Q: The target is a YcxB family protein from Clostridium perfringens, with this sequence: MKDNILTLDEKGIVNEDDNILLKLKWNGVHKVSIIDKYIFIFIDELRAIVFPNDAFKSEEEKKKFLDIIYRYMNKEKIKIDI

The starting binder is this nanobody: QVQLVESGGGLVQAGGSLRLSCAASGYTDSIFLEGWFRQAPGKEREGVAAMLVSGGGTLYADSVKGRFTISRDKGKNTVYLQMDSLKPEDTATYYCAATEGEVGLMGWRHWGQGTQVTVSS

In silico complex, binder last:
Amino acid sequence: MKDNILTLDEKGIVNEDDNILLKLKWNGVHKVSIIDKYIFIFIDELRAIVFPNDAFKSEEEKKKFLDIIYRYMNKEKIKIDI
Amino acid sequence: QVQLVESGGGLVQAGGSLRLSCAASGYTDSIFLEGWFRQAPGKEREGVAAMLVSGGGTLYADSVKGRFTISRDKGKNTVYLQMDSLKPEDTATYYCAATEGEVGLMGWRHWGQGTQVTVSS
């Protein structure tokens, strides 16, 4: 059974499962897209860390998650496609 | 078991168009993205386009935006790549792929055998 942990702070993004630890500084994020029910944190054109909306325990947790992204990313790299 | 079969590749002159098809079978409810990748000889495989199986959105590489369109026939489990204004640098083997809905780095677990696209000048 794979567990997946995504952590965001001022240093960047850490994504960890049983096999892989990915550490990504904010300058290493290619772009962030919010499409339908998903948040995509791209490292290049089509490789991304995917975070579905239903992975949040509450709307407050989702807001904190997005606030961190907006706080530390270059805003020109954020796209919202609805 | 998920199976993906590409068709529609061929030889075309620069400026021309091709439409690739990917017939899918064996999908489960966990498949959430379908997409197209390509690989030219001596180069790494790169992503071209993807779309949500739900129909809620599409993703394109910058090099193909405005020229390529991904679409899906919901009734036939078939995804298409309409390629317009083709350039010689689009020459590659094109692969259909699918990924399952997982939090984390996307894992494209299902692949077709590929179809060749050659664009002559």
């Amino acid at each position: 059974m794979k567990d997946n942990i995504l952590t965001l702070d001022e240093k960047g993004i850490v994504n960890e499962d049983d096999n892989i630890l990915l550490k990504l500084k904010w300058n290493g994020v290619h772009k962030v897209s919010i499409i339908d029910k998903y948040i995509f944190i791209f490292i290049d054109e089509l490789r991304a860390i995917v975070f579905p909306n239903d992975a949040f325990k509450s709307e407050e947790e989702k807001k904190k998650f997005l606030d961190i992204i907006y706080r530390y990313m270059n805003k020109e790299k954020i796209k919202i496609d609805i | 078991q998920v199976q993906l079969v590409e068709s529609g590749g061929g030889l075309v002159q620069a400026g021309g168009s091709l439409r690739l098809s990917c017939a899918a079978s064996g999908y489960t409810d966990s498949i959430f993205l379908e997409g197209w990748f390509r690989q030219a000889p001596g180069k790494e495989r790169e992503g071209v386009a993807a779309m949500l199986v739900s129909g809620g959105g599409t993703l394109y590489a910058d090099s193909v935006k405005g020229r390529f369109t991904i679409s899906r026939d919901k009734g036939k489990n078939t995804v298409y790549l309409q390629m317009d204004s083709l350039k010689p640098e689009d020459t590659a083997t094109y692969y259909c792929a699918a990924t399952e809905g997982e939090v984390g780095l996307m894992g494209w677990r299902h692949w077709g055998q590929g179809t060749q696209v050659t664009v002559s000048s």

A: Every effect on binding described here comes from predicted structures, not from laboratory measurements.

Q: Numbering sequentially along each chain, what happens when the binder has methionine in place of Leu33 in CDR1, plus serine in place of Glu100 and glycine in place of Val103 in CDR3?

A: The design scores about level with the parent sequence, which is kept. Neither has a reliable predicted position on the target, so the edits cannot be traced to contacts.

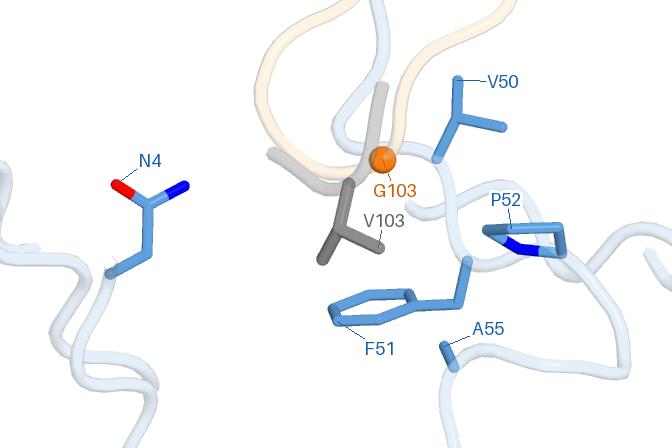
Glycine in place of Val103 near the target's Asn4, Val50 and Pro52, with the old side chain gray, the new residue orange and target residues blue. Here and below, any dashes link polar atoms that lie close in one sampled model; a bond that most other predictions lack is treated as absent in the text.

Q: What about methionine in place of Phe32 in CDR1, with tryptophan in place of both Glu102 and Gly104 in CDR3?

A: This scores below the parent sequence. Two large rings add considerable bulk to CDR3, but the docking remains uncertain and no single edit can be blamed.

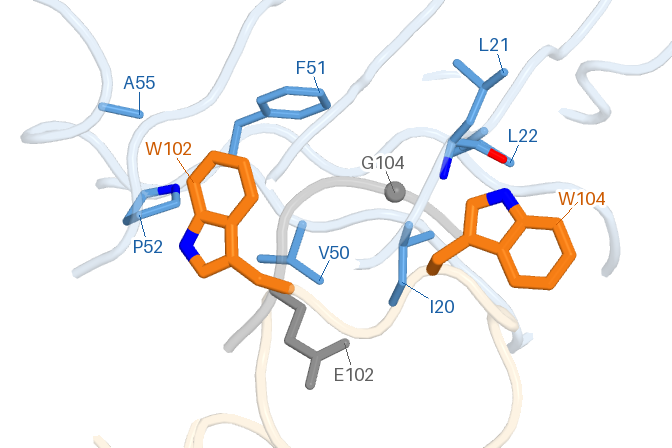
Tryptophan in place of Glu102 and Gly104 near the target's Ile20, Leu22 and Val50, with the old binder overlaid on the new pose.

Q: And methionine in place of Trp108, in CDR3?

A: It comes in below the parent sequence. A flexible chain replaces a broad aromatic ring, though there are no dependable contacts to show why that matters.

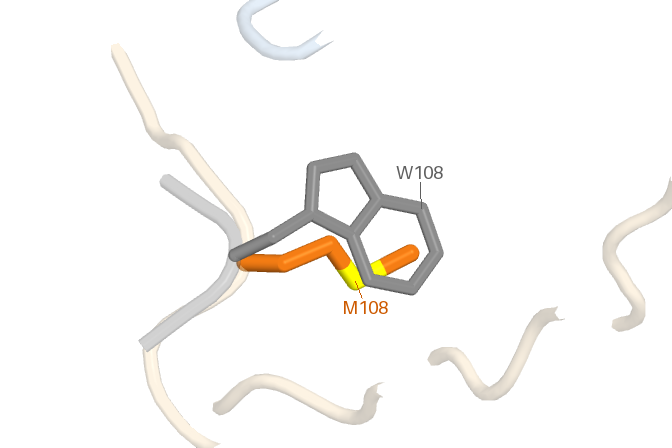
Methionine in place of Trp108, with the old binder overlaid on the new pose and no target residue near enough to draw.

Q: How does lysine in place of Leu33 fare?

A: The parent sequence scores above it. A positive charge may be unwelcome at this hydrophobic CDR1 position, but neither binder is placed well enough to tell.

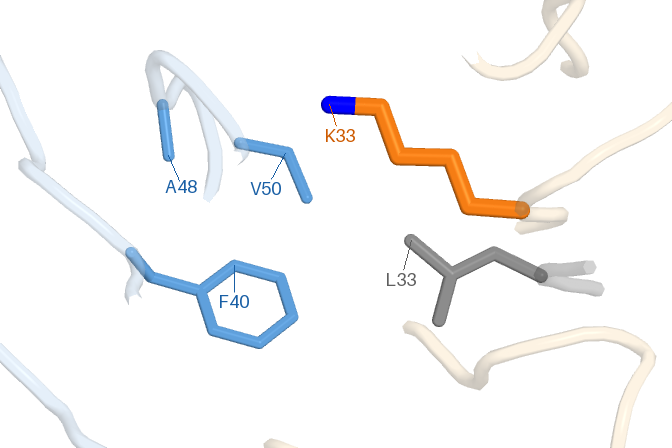
Lysine in place of Leu33, beside the target's Phe40, Ala48 and Val50.

Q: Suppose there is tryptophan in place of Leu33, valine in place of Leu59 in CDR2, and leucine in place of Met106 in CDR3?

A: That design scores below the parent sequence. All three positions stay hydrophobic while changing shape, and the unsettled pose leaves their effects unexplained.

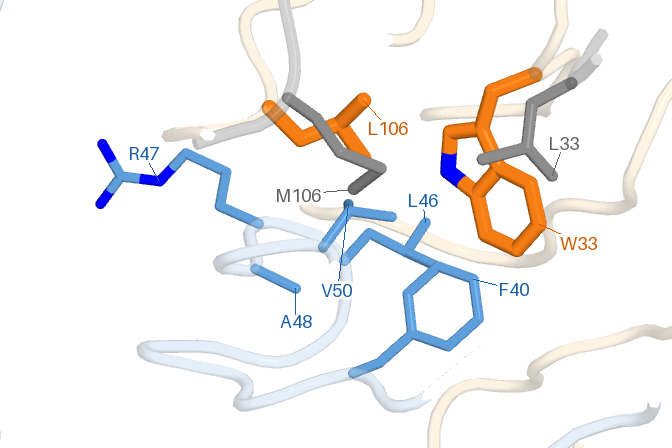
Leucine in place of Met106 and tryptophan in place of Leu33, near the target's Phe40, Ala48 and Val50.

Q: What does aspartate in place of Gly56 do?

A: The two sequences score much the same, so the parent sequence stays. CDR2 gains a negative charge, and the binder still has no clear docking position.

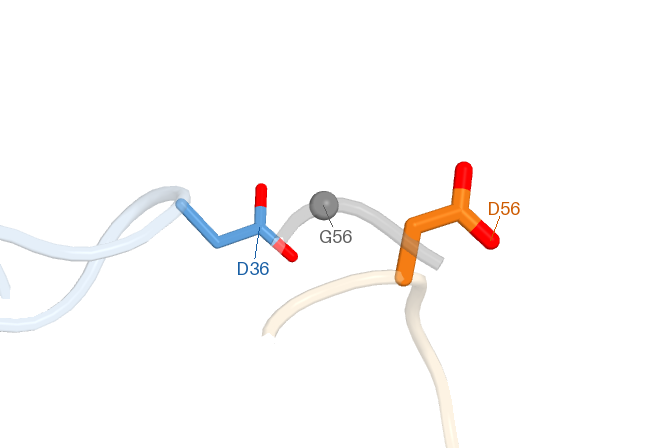
Aspartate in place of Gly56, beside the target's Asp36.

Q: And asparagine in place of Phe32?

A: It falls below the parent sequence. CDR1 trades an aromatic ring for a small polar amide, possibly giving up packing surface, although no trustworthy contacts confirm this.

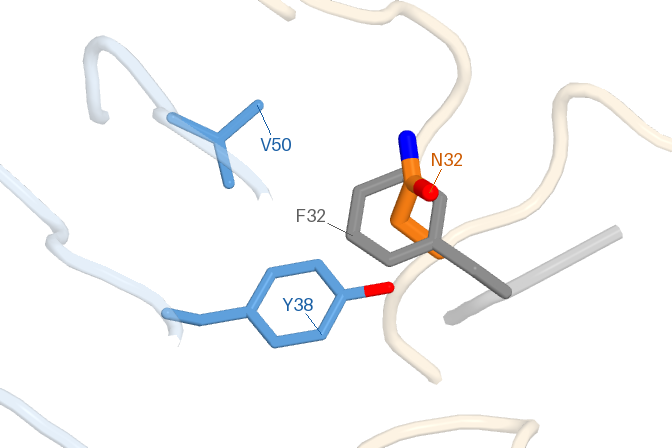
Asparagine in place of Phe32, near the target's Tyr38 and Val50.

Q: What about tyrosine in place of Leu33?

A: The design scores below the parent sequence. Like lysine, tyrosine is longer than leucine and has a polar tip, which may suit the position poorly. The pose is too uncertain to say.

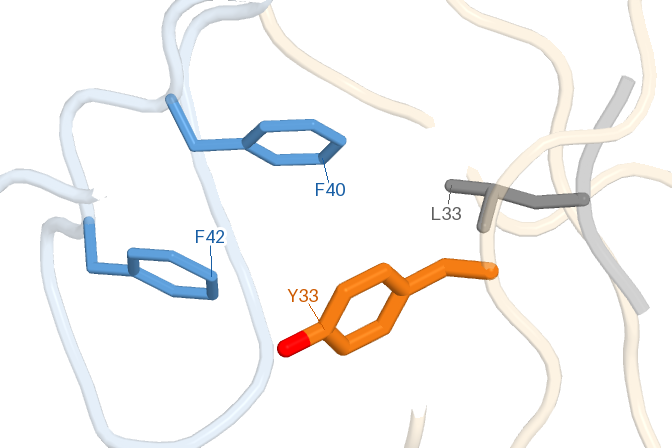
Tyrosine in place of Leu33, near the target's Phe40 and Phe42.

Q: Take serine in place of Phe32, lysine in place of Leu52 in CDR2, and tyrosine in place of Leu105 in CDR3. What follows?

A: Together they score below the parent sequence. Each loop becomes more polar, but without a credible pose the contacts offer no explanation.

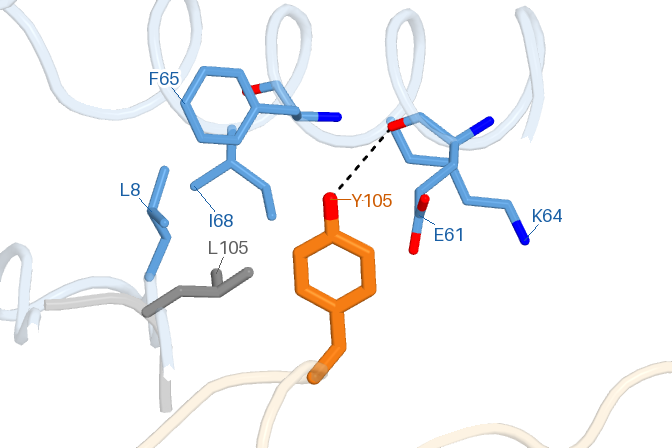
Tyrosine in place of Leu105 near the target's Leu8, Phe65 and Ile68, with the old binder overlaid on the new pose.

Q: How about histidine in place of Leu59?

A: This ends up below the parent sequence. A polar ring replaces a greasy side chain in CDR2, and the binder's placement is still unresolved.

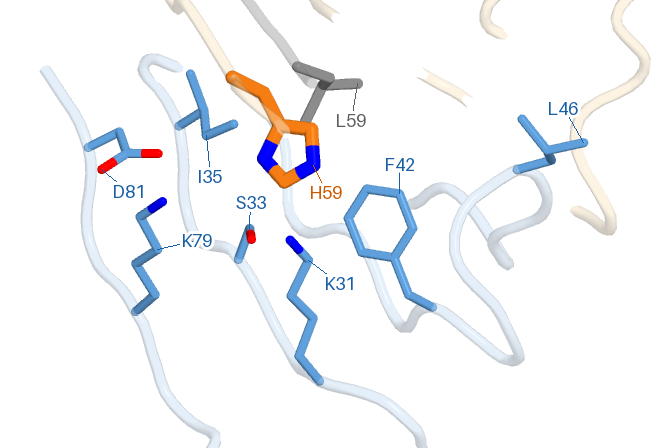
Histidine in place of Leu59, near the target's Ile35, Phe42 and Leu46.

Q: What happens with glutamate in place of Gly107, in CDR3?

A: The design scores above the parent sequence and takes over that role. The binder now has a defined predicted pose, yet Glu107 makes no consistent contact with the target. The benefit may be indirect, since replacing glycine restricts the backbone and could help CDR3 hold a useful shape.

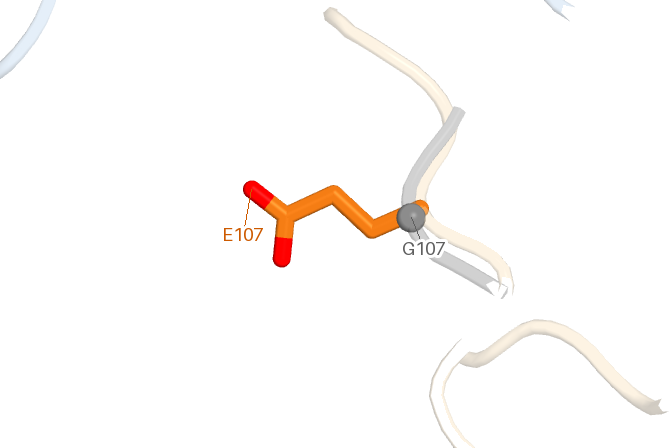
Glutamate in place of Gly107, with the old binder overlaid on the new pose and no target residue near enough to draw.

Q: With Glu107 carried forward, what does methionine in place of Leu59 do?

A: It scores above the parent sequence, and the edit is kept. Leu59 rests against the target's Ile35, Phe42 and Leu46. Met59 holds all of these and also reaches the target's Phe40. Its longer, unbranched chain probably fits further into this hydrophobic patch on the target's strands.

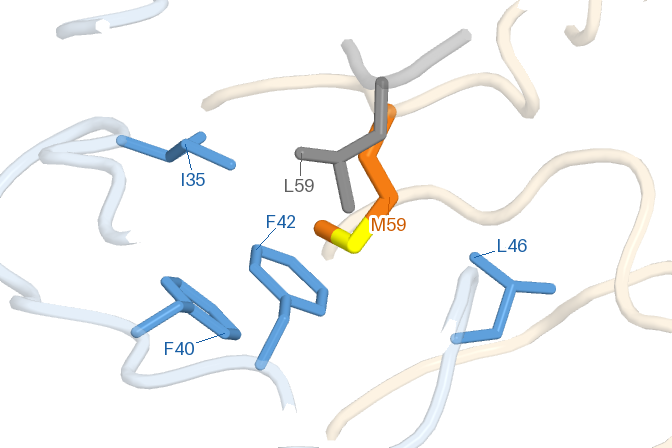
Methionine in place of Leu59, among the target's Ile35, Phe40, Phe42 and Leu46.

Q: What about valine in place of Leu33, alanine in place of Gly57 in CDR2, and tyrosine in place of Met106?

A: The design scores far below the parent sequence. Before the edits, Leu33 grazes the target's Phe40 and Gly57 just brushes its Ile35. Met106 does more, lying against the target's Phe40, Ala48 and Val50 and forming a backbone hydrogen bond with Ala48. Afterwards there is no reliable pose. Tyrosine might crowd that site, but any of the three edits could be responsible.

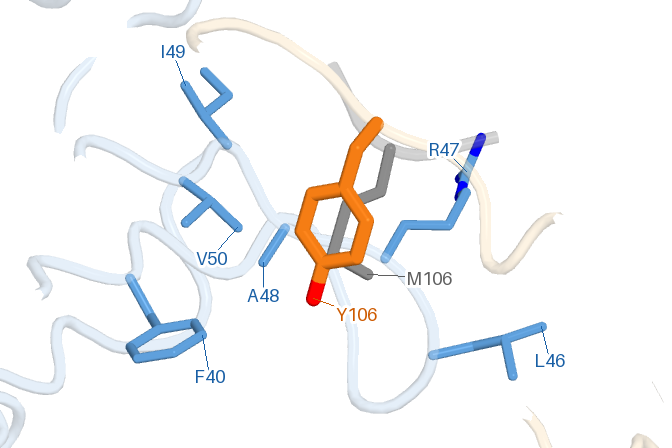
Tyrosine in place of Met106, near the target's Phe40, Ala48 and Val50.

Q: And aspartate in place of Leu33, alone?

A: It lands far below the parent sequence. Leu33 has only a glancing contact with the target's Phe40, yet with aspartate the pose becomes uncertain. Burying a charge beside that ring would be costly, and the leucine may also support the binder's own loops. Either reading fits the earlier results for lysine and tyrosine.

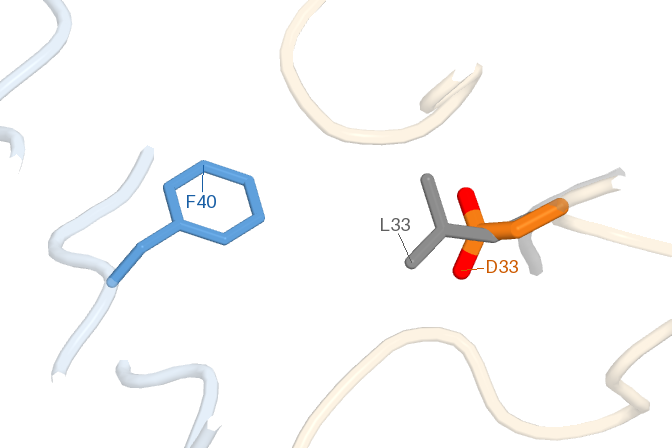
Aspartate in place of Leu33, beside the target's Phe40.

Q: How does isoleucine in place of Met106 compare?

A: It scores roughly even with the parent sequence, so methionine stays. Ile106 keeps the backbone hydrogen bond to the target's Ala48 and the packing on Ala48 and Val50, but loses Phe40. Elsewhere, the binder's Lys65 comes near the like-charged Lys31 of the target. A shorter hydrophobic side chain seems to preserve what matters here.

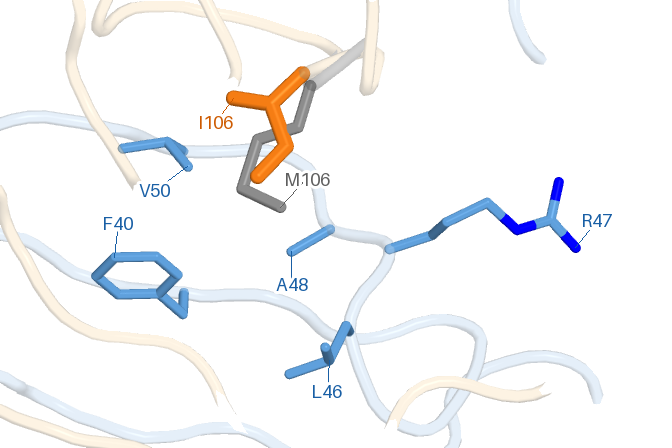
Isoleucine in place of Met106, near the target's Phe40, Ala48 and Val50.

Q: What does valine in place of Leu52 do?

A: The design about ties with the parent sequence, which is retained. Leu52 lies against the target's Asp36 and Tyr38, whereas the shorter valine keeps only Asp36. Meanwhile the binder's Leu33 settles onto the target's Phe40, and the backbones of its Gly56 and Gly57 form hydrogen bonds to the target's Asp36. These gains and the loss appear to cancel.

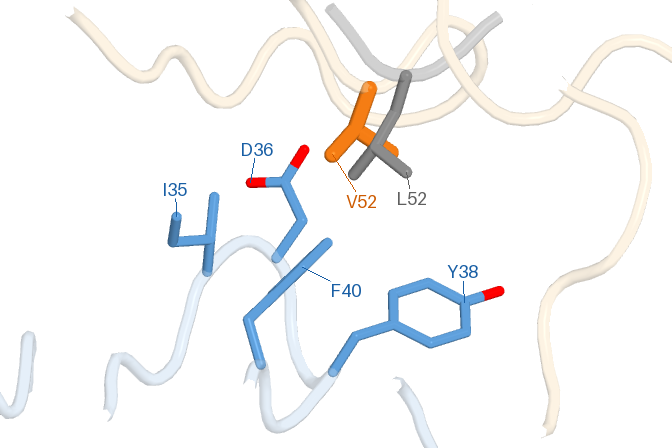
Valine in place of Leu52, near the target's Asp36, Tyr38 and Phe40.

Q: And proline in place of Gly104?

A: That scores far below the parent sequence. Gly104 forms a backbone hydrogen bond with the target's Val50. Proline keeps it and adds packing on the target's Leu22, but the pose shifts. The binder's Leu33, Leu52 and Glu107 gain contacts with the target's Phe40, Ile35 and Arg47, respectively. However, its Met59 loses Phe40 and Phe42, and its Ala50 loses Leu46. The rigid ring may force a fit that costs more in the hydrophobic patch than it earns elsewhere.

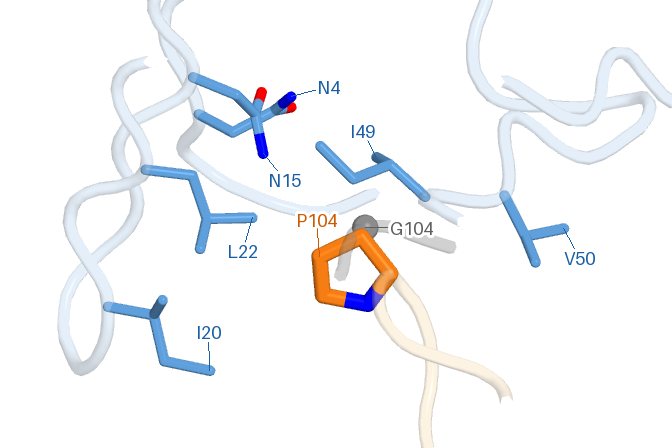
Proline in place of Gly104, near the target's Leu22, Ile49 and Val50.

Q: What comes of combining valine in place of Leu52, glycine in place of Val103 and phenylalanine in place of Trp108?

A: This design scores far above the parent sequence and replaces it. The pose shifts, and where Leu52 meets the target's Asp36 and Tyr38, Val52 sits against the rings of Tyr38 and Phe40. Gly103 gives up valine's packing on the target's Asn4 and Pro52, only skimming Lys2, Asn4 and Asp17. Phe108 packs on the target's Leu46 as tryptophan does, but its hydrogen bond to that residue now runs backbone to backbone.

Elsewhere, the binder's Leu33 packs on Phe40, and its Gly47 and Gly56 make backbone hydrogen bonds with the target's Glu45 and Lys37. Its Ala50 and Met59 lose Leu46, and its Ala61 loses Glu45. Three smaller residues may let the backbones fit together more closely. Valine alone makes little difference and the other two edits are not isolated, so the credit belongs to the combination.

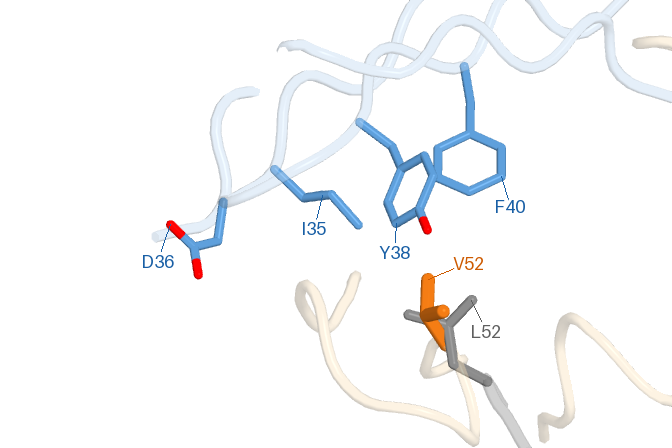
Valine in place of Leu52, shown with the target's Ile35, Asp36, Tyr38 and Phe40.

Q: On that sequence, what about aspartate in place of Met106?

A: It scores below the parent sequence. Met106 here packs on the target's Met1 and Val50. Aspartate retains Val50 and the backbone hydrogen bond with Ala48 but loses Met1, while the binder's Leu105 picks up the target's Arg47. Given that isoleucine is tolerated earlier, the likely cost is a charge in hydrophobic surroundings.

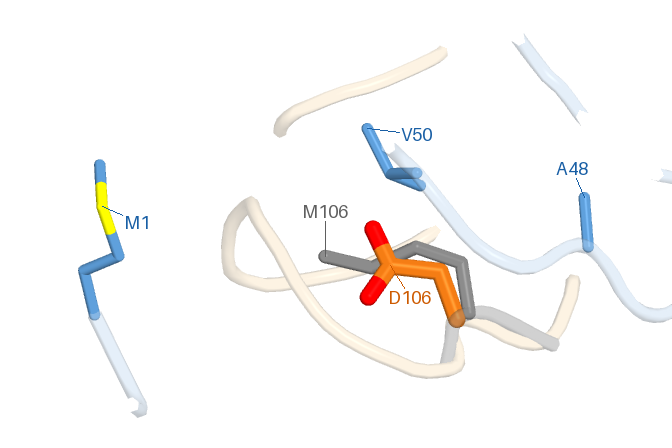
Aspartate in place of Met106, near the target's Met1, Ala48 and Val50.

Q: Which design is best overall?

A: It is the one with valine in place of Leu52, methionine in place of Leu59, glycine in place of Val103, glutamate in place of Gly107 and phenylalanine in place of Trp108. It scores far above the starting sequence and has a confidently predicted interface.

Its sequence is: QVQLVESGGGLVQAGGSLRLSCAASGYTDSIFLEGWFRQAPGKEREGVAAMVVSGGGTMYADSVKGRFTISRDKGKNTVYLQMDSLKPEDTATYYCAATEGEGGLMEFRHWGQGTQVTVSS

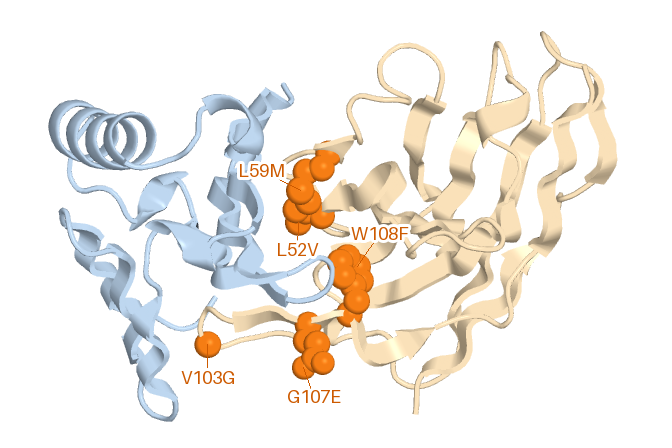
The whole final complex, with the target pale blue, the binder pale orange and the side chains that differ from the start as orange spheres.

Q: What does this target want from a binder?

A: The predictions favor a CDR3 that runs along the target's strand, with backbone hydrogen bonds from the binder's Gly104, Met106 and Phe108 to the target's Val50, Ala48 and Leu46. Between them, Leu105 packs on the target's Ile49 and Glu107 on its Arg47. Glutamate is preferred to glycine at 107, and methionine or isoleucine suits 106.

They also favor hydrophobic cover for the target's Tyr38, Phe40 and Phe42. The binder supplies it with an aromatic Phe32, the compact Leu33 and Val52, and a flexible Met59, all meeting Phe40. From the framework, Phe37 and Trp111 pack on the target's Leu46, while Asp62 and Lys65 form salt bridges with its Lys79 and Asp81.

In the binder, the predictions argue against a charge or tyrosine at 33, aspartate at 106 and proline at 104. With less certainty, because the poses are unresolved, they also disfavor asparagine at 32, histidine at 59 and methionine at 108.